The target was an anti-anti-sigma factor from Pseudomonadaceae.

Target sequence: MFRLDHDSSAQPARMAIVGNLTIYEVRDAHAALLALLEAEERVPAWHLDLAAVEEIDSAGAQLLLALHKHLQQRGVQFAVHGHAAAAEELFELLHLHALLPGERQVPA

Starting binder sequence: NKKVELILKKFLKFQHENGDPKEVREGLEEAKKELKEMLKEDEDPEEIRNYLEILDDIFDFAYN

The two are predicted to dock like this:
Amino acid sequence: MFRLDHDSSAQPARMAIVGNLTIYEVRDAHAALLALLEAEERVPAWHLDLAAVEEIDSAGAQLLLALHKHLQQRGVQFAVHGHAAAAEELFELLHLHALLPGERQVPA
Amino acid sequence: NKKVELILKKFLKFQHENGDPKEVREGLEEAKKELKEMLKEDEDPEEIRNYLEILDDIFDFAYN
């Protein structure tokens, strides 16, 4: 089961993935991300909260990497806040450090 | 499915290491080819078919 929550009143705006993000969910997750970004086109920065993720696989990680690239191309800042152990283990294994929660840093 | 994970891990590393969309597209097509070979291996792979159908859209999301 997959749900995308958001709080565009937060500063920066927040999106949260709840439940599973696997090969079974990526079609629905992709559609949800597109709908959110279309609805919130003027948001200059997004924080992605992964604390409520229960299961993720390489298909889910590919979608999140694609989200990162999408926002980067548009000059939208993107950072991951919150994490689940399963997501961290997968991102470490795949060397996708941009998807790991970082210390507080502001890109120059 | 462990085979699917191996194919995708390989593509993810390639996509992460390369900044040129044409090269990433080539890697994507190789991953699609490997996934299609799996469809011939006596499984009922609806999730693989669904993923194959969305892969181009995910690529466009990332690079367009």

Every structure and outcome below reflects a computer prediction of the interface, and none was measured in a lab.

## Mutant 1: Glu47→Leu/Ile54→Phe

Predicted affinity decreased after Glu47→Leu/Ile54→Phe, relative to the starting parent. Leu47 still lay against the target's Ile23 and Tyr24 but could not keep the glutamate's hydrogen bond to Tyr24. Phe54, replacing a residue with no consistent contact, reached target Val26, Ala59, Gln62 and Leu63. The binder's Tyr51 lost Val26 and Ala59, so the new ring may have displaced a useful neighbor.

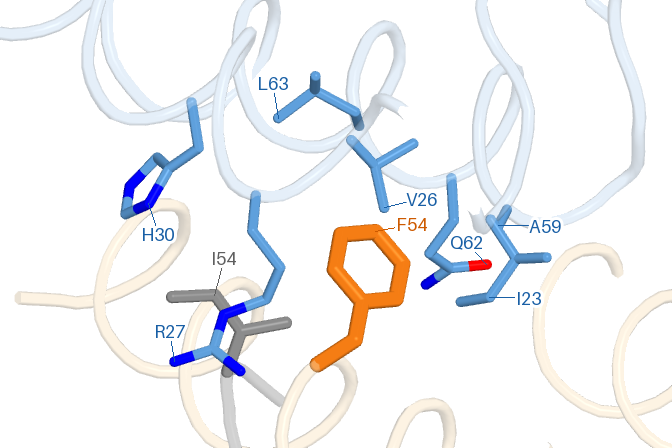
Ile54→Phe near target Val26, Ala59, Gln62 and Leu63, with the old side chain gray, the new one orange and target residues blue. Each close-up shows one of several predicted models, with close polar atoms joined by dashes; some don't hold up in repeat predictions, and the text doesn't count them.

## Mutant 2: Ile54→Asn

Ile54→Asn, in the binder's third helix, disfavored binding in the model. Asn54 met the target's Arg27, but binder Phe61 slipped off target Leu63. Asparagine is more polar and less suited to helices than isoleucine, which may have outweighed the new contact.

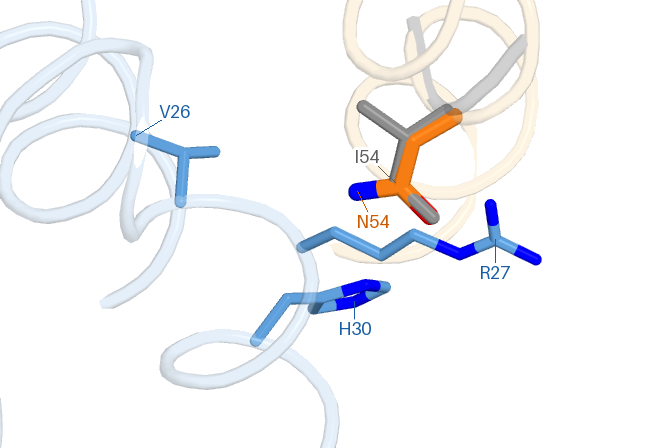
Ile54→Asn beside target Val26, Arg27 and His30.

## Mutant 3: Leu55→Phe/Asn64→Thr

For Leu55→Phe/Asn64→Thr, predicted binding deteriorated. Phe55 leaned on the target's Gln62, which leucine had only grazed, while binder Phe11 lost that same residue. At the C-terminus, Thr64 lacked the backbone hydrogen bond that Asn64 had made with target Arg74. Either substitution could have been responsible.

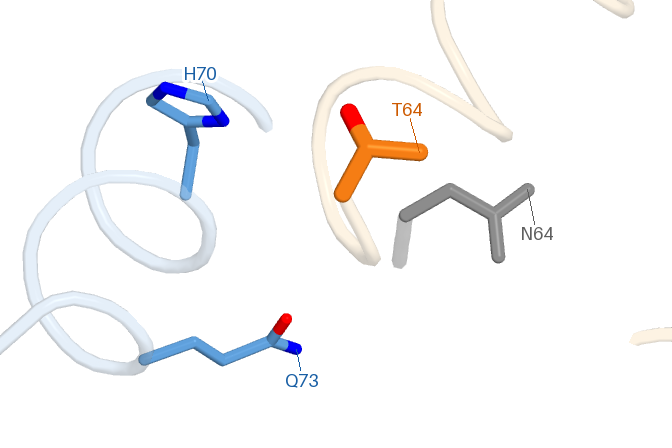
Asn64→Thr near target His70 and Gln73.

## Mutant 4: Glu5→Asp/Glu53→Arg

According to the prediction, Glu5→Asp/Glu53→Arg made the binder worse at holding the target. The shorter Asp5 kept a hydrogen bond to target Ser58 but gave up the packing and the bond to its backbone. Arg53 replaced a salt bridge to target Arg27 with a pairing of positive charges. Both changes looked unfavorable, though they were not tested separately.

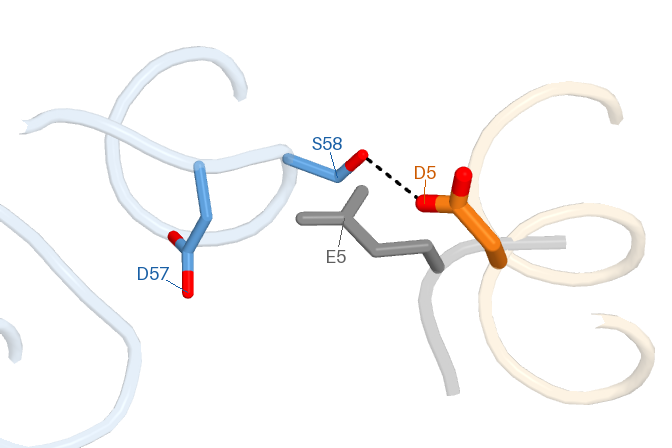
Glu5→Asp beside target Asp57 and Ser58.

## Mutant 5: Ile58→Tyr

Computed affinity fell sharply with Ile58→Tyr. Isoleucine had rested against the target's His30 and Leu63. Tyrosine kept those, added Val26 and Gln62, and hydrogen-bonded to the Val26 backbone. However, binder Leu8 lost target Ala59, and binder Glu47 lost its packing against Ile23 and Tyr24. The larger ring probably shifted how the helices sat.

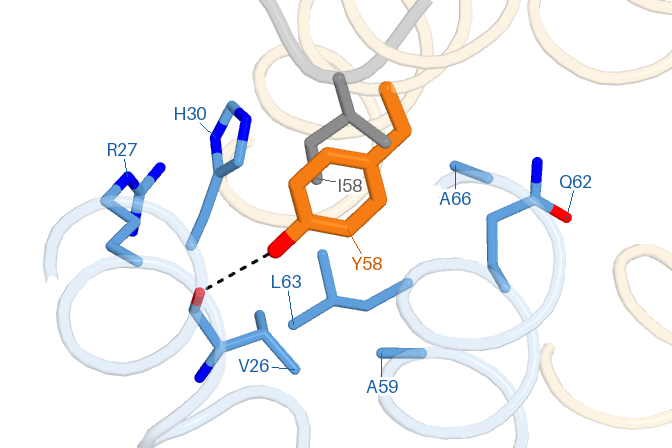
Ile58→Tyr among target Val26, His30, Gln62 and Leu63.

## Mutant 6: Glu47→Lys

Glu47→Lys, in the third helix, favored binding in the prediction and was carried forward into the new parent. Lysine preserved the packing against target Ile23 and Tyr24, as its long hydrocarbon stem allows. The glutamate's hydrogen bond disappeared, but the binder's loop residue Asp44 now touched and hydrogen-bonded to Tyr24. Removing a nearby negative charge may have helped Asp44 settle there.

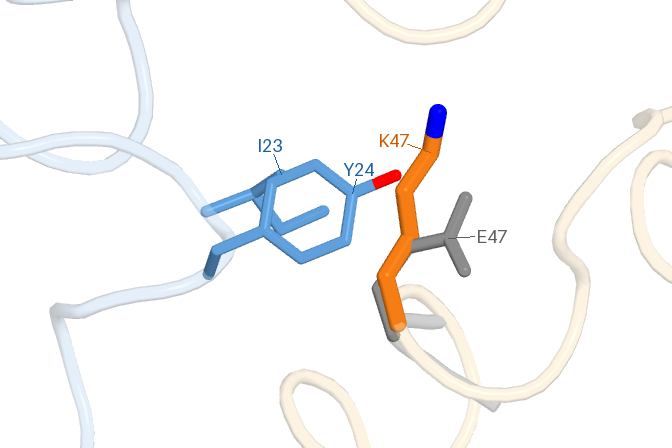
Glu47→Lys against target Ile23 and Tyr24.

## Mutant 7: Leu12→Ala/Ile48→Leu

Modelled binding deteriorated greatly for Leu12→Ala/Ile48→Leu. Leu12, in the first helix, had nestled among the target's Ala61, Gln62, Leu65 and Leu94, whereas alanine only brushed Leu65 and Leu94. Binder position 48 hardly reached target Ile23 with either side chain. Emptying a largely hydrophobic site was the likelier cause, although Leu12→Ala was never tried alone.

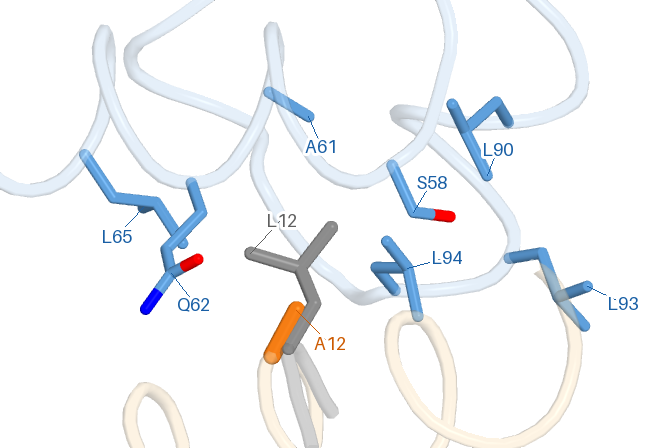
Leu12→Ala facing target Ala61, Gln62, Leu65 and Leu94.

## Mutant 8: Gln15→Trp/Ile54→Asp

By the prediction, Gln15→Trp/Ile54→Asp left the binder about as good at holding the target as before, and the parent stayed. Trp15 traded a hydrogen bond to target Gln62 for packing across Gln62, Leu65, Ala66 and Lys69. Asp54 formed a salt bridge with target Arg27, which isoleucine had scarcely reached. Binder Ala62 lost its contacts with target Lys69 and Gln73 while bonding to the His70 backbone, so gains and losses may have cancelled.

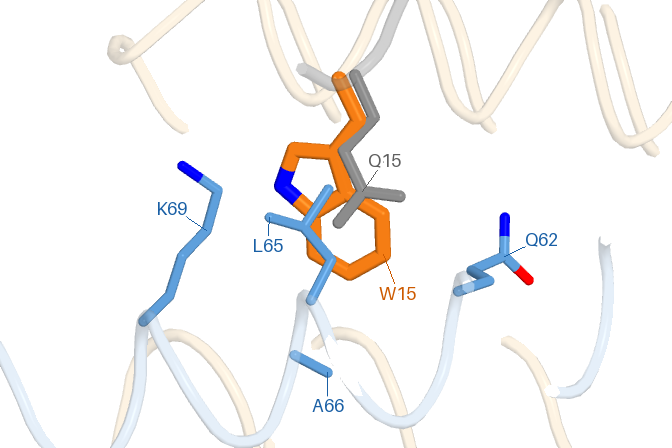
Gln15→Trp over target Gln62, Leu65, Ala66 and Lys69.

## Mutant 9: His16→Tyr/Asp44→Phe

Expected affinity dropped below the parent's following His16→Tyr/Asp44→Phe. Tyr16 kept the contact with target His95, hydrogen-bonded to its backbone and also reached Leu96. Phe44, however, could not reproduce the aspartate's hydrogen bond and made only glancing contact with target Tyr24, while binder Lys47 lost Ile23. The losses pointed toward position 44, without proving it.

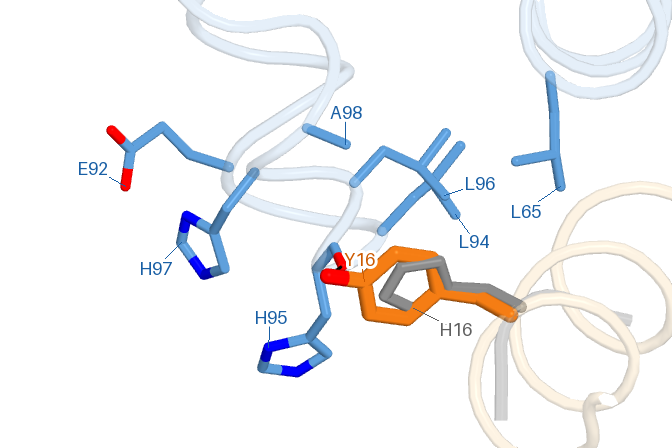
His16→Tyr beside target His95 and Leu96.

## Mutant 10: Gln15→Met/Gly27→Glu

Gln15→Met/Gly27→Glu favored binding in the model, and both substitutions joined the parent. Met15 gave up the hydrogen bond to target Gln62 and lay along Leu65, Ala66 and Lys69, a surface suited to a flexible nonpolar chain. Binder Phe61 also regained target Leu63. Position 27, in the binder's second helix, had no lasting target contact before or after, but replacing glycine may have steadied that helix. Credit could not be divided between them.

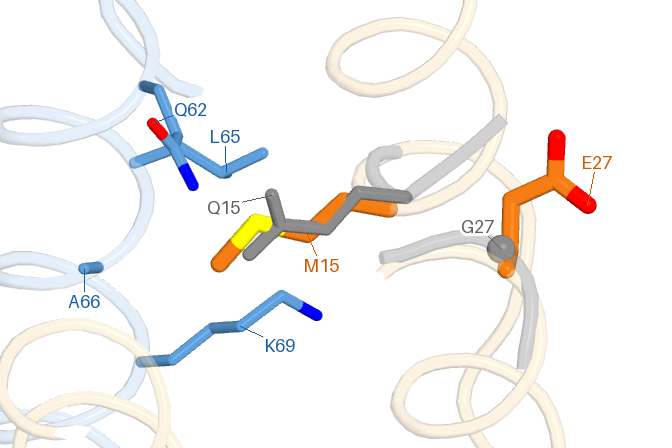
Gln15→Met/Gly27→Glu, shown with target Gln62, Leu65, Ala66 and Lys69.

## Mutant 11: Asn50→Tyr/Tyr51→Trp

For Asn50→Tyr/Tyr51→Trp, predicted binding deteriorated badly. Tyr50 met target Ile23 but lost the backbone hydrogen bond to Arg27. Trp51 retained target Ile23 and Ala59, yet lacked the tyrosine's contact with Val26 and its hydrogen bond to Gln62. Binder Glu5 and Leu8 also loosened from target Ser58 and Ala59, suggesting that the added bulk disturbed the first helix too.

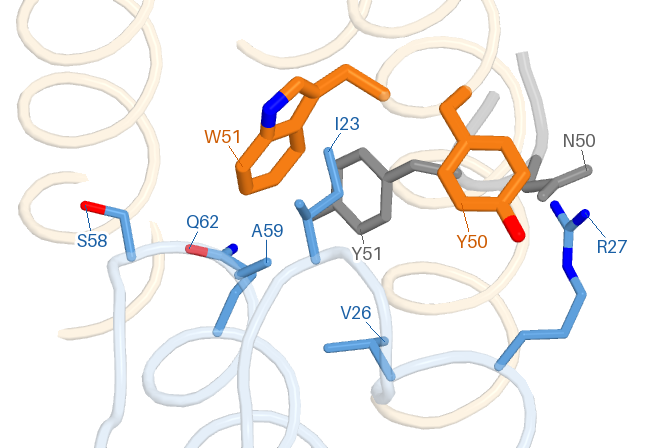
Asn50→Tyr/Tyr51→Trp near target Ile23, Val26, Arg27, Ala59 and Gln62.

## Mutant 12: Lys9→Ile

According to the prediction, Lys9→Ile made the binder much worse at holding the target. The side chain's contact moved from target Leu93 to Leu94, a seemingly reasonable hydrophobic match. One helical turn away, though, binder Glu5 lost its packing against target Ser58 and its hydrogen bond to that backbone. The stiff, branched isoleucine may have repositioned this end of the helix.

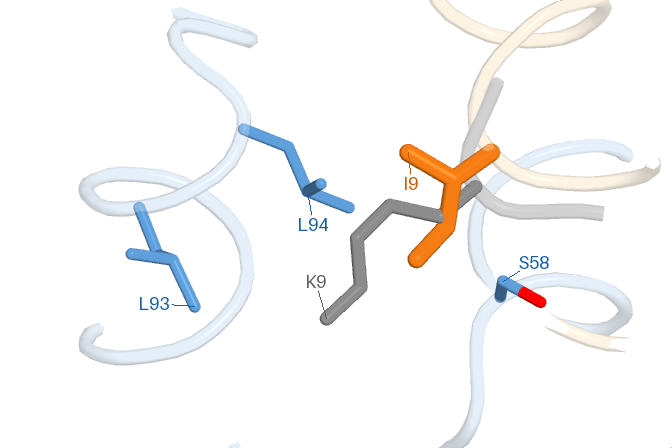
Lys9→Ile near target Ser58, Leu93 and Leu94.

## Mutant 13: Tyr51→Leu

Predicted affinity decreased after Tyr51→Leu. Leucine kept only target Ile23, giving up Val26, Ala59 and the hydrogen bond to Gln62. The binder's Asp44 and Asn50 also let go of target Tyr24 and Arg27, respectively. This single substitution suggested that the site needed tyrosine's reach and hydroxyl group as well as hydrophobicity.

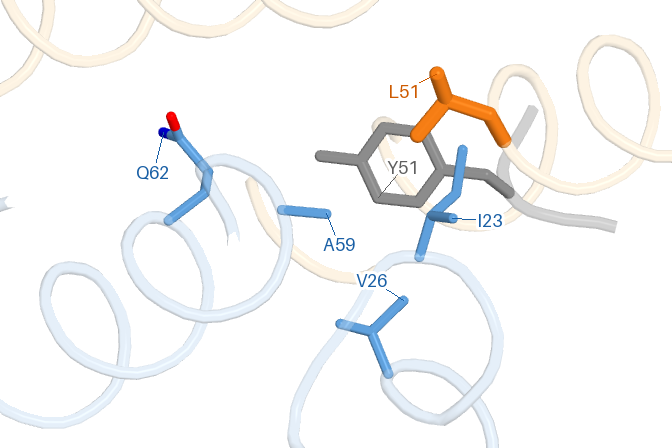
Tyr51→Leu among target Ile23, Val26, Ala59 and Gln62.

## Mutant 14: Ile58→Leu

Ile58→Leu, within the binding face, disfavored modelled binding. Like tyrosine earlier, leucine kept target His30 and Leu63 and added Val26 and Gln62, and binder Leu8 again lost target Ala59. Binder Phe11 and Leu12 also lost Gln62 and Leu65, respectively. Since leucine and isoleucine are the same size, shape seemed to matter here as well as bulk.

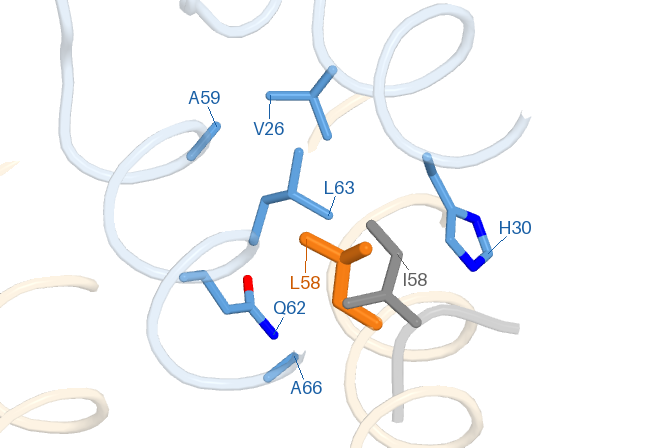
Ile58→Leu among target Val26, His30, Gln62 and Leu63.

## Mutant 15: Lys9→Ile/Asn50→Leu

For Lys9→Ile/Asn50→Leu, binding was predicted to deteriorate. Ile9 again switched from target Leu93 to Leu94, and binder Glu5 loosened from target Ser58. Leu50 exchanged the backbone hydrogen bond to target Arg27 for packing against Ile23 and Tyr24. The decline was smaller than with Lys9→Ile alone, so Leu50 may have partly compensated.

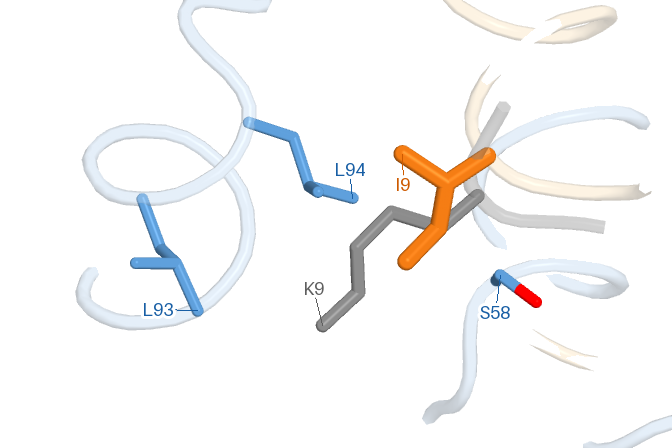
Lys9→Ile beside target Ser58, Leu93 and Leu94.

## Mutant 16: Leu8→Met

In the prediction, Leu8→Met left the binder less able to hold the target. Both side chains touched target Ala59, so the local contact did not explain the result. Elsewhere, binder Glu5 and Asp44 lost their packing against target Ser58 and Tyr24, and binder Asn50 lost its bond to Arg27. New backbone hydrogen bonds from binder Leu12 and Met15 apparently did not compensate.

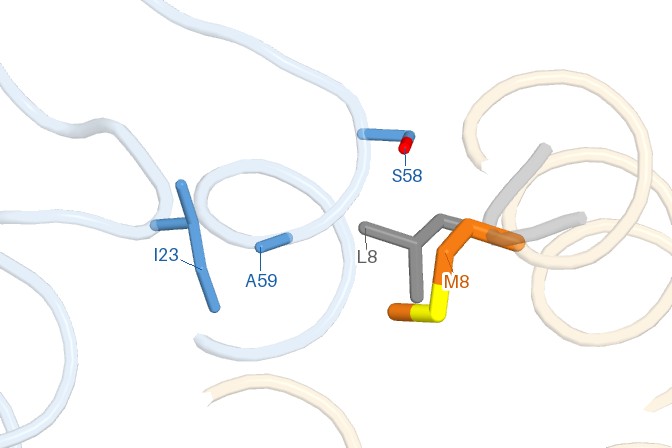
Leu8→Met near target Ile23, Ser58 and Ala59.

## Mutant 17: Met15→Gln/Ile54→Tyr

Computed affinity decreased steeply following Met15→Gln/Ile54→Tyr. The restored glutamine still touched target Leu65 and Lys69 but missed Ala66. In this parent, Ile54 lay against target Val26 and Arg27; tyrosine kept only Val26, and binder Asn50 lost its bond to Arg27. The result fitted a preference for Met15, a poor fit for a ring at 54, or both.

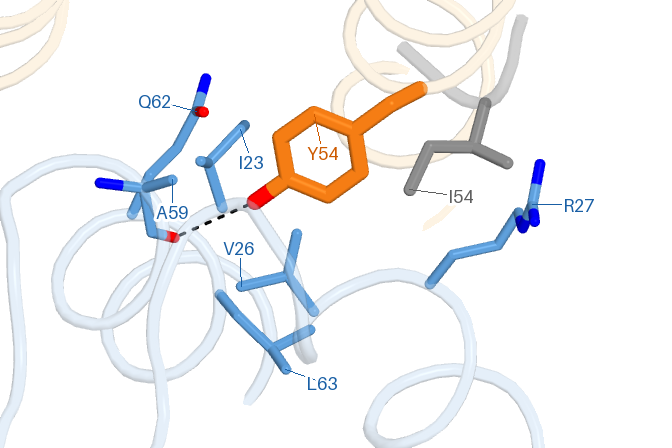
Ile54→Tyr near target Val26, Arg27 and Gln62.

## Mutant 18: Lys9→Ile/Tyr51→His

Lys9→Ile/Tyr51→His strongly disfavored binding in the model. Ile9 touched both Leu93 and Leu94 of the target, but binder Glu5 once more loosened from Ser58. The shorter His51 retained only target Ile23, losing Val26, Ala59 and the hydrogen bond to Gln62. Lys9→Ile alone had also caused a large decline, so histidine's share remained uncertain.

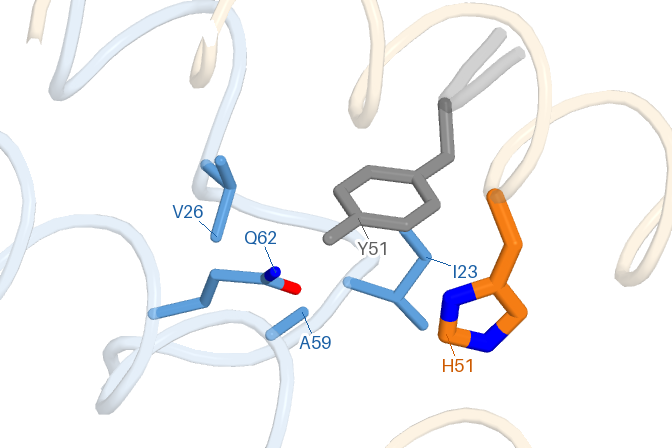
Tyr51→His among target Ile23, Val26, Ala59 and Gln62.

## The final design and what the predictions favored

The best design was mutant 10, carrying Gln15→Met/Gly27→Glu/Glu47→Lys. It was predicted to bind far better than the starting design, with a confidently modelled interface.

Final binder sequence: NKKVELILKKFLKFMHENGDPKEVREELEEAKKELKEMLKEDEDPEKIRNYLEILDDIFDFAYN

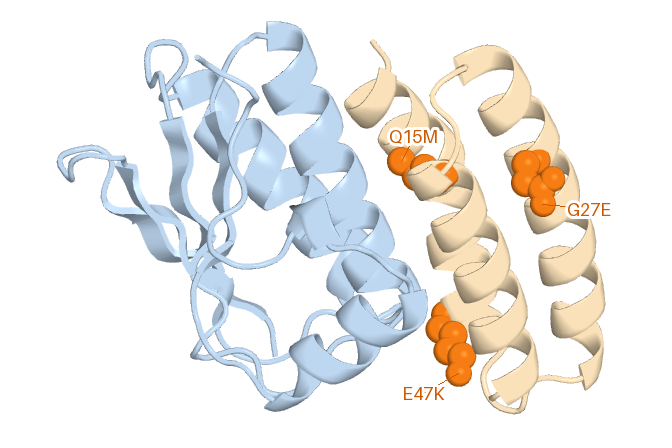
The final complex, with the target pale blue, the binder pale orange and the side chains changed from the start as orange spheres.

On the binder's first helix, the predictions favored Leu12 in the site lined by target Ala61, Leu65 and Leu94, with Leu8 against Ala59. They also favored the long side chains of Glu5, bonded to target Ser58, and Lys9, beside Leu93. Met15 suited the surface around target Leu65 and Ala66, though it arrived together with Glu27.

On the third helix and preceding loop, they favored Lys47 and Asp44 around target Tyr24, and Tyr51 spanning Ile23, Val26 and Ala59 while hydrogen-bonding to Gln62. Acidic Glu53 complemented target Arg27, and no mutant replacing the isoleucines at binder positions 54 and 58 improved on its parent. Binder Phe61 sat among target Leu34, Leu37, Leu63 and Leu67, but was never varied.

The changes to avoid, by these predictions, were isoleucine at binder position 9, the tested replacements for Leu8, Tyr51 and Ile58, and probably a small residue at 12, a ring at 54 or a positive charge facing target Arg27. Extra contacts at one position often came with losses elsewhere, so the predictions favored side chains that fitted while leaving both helices seated.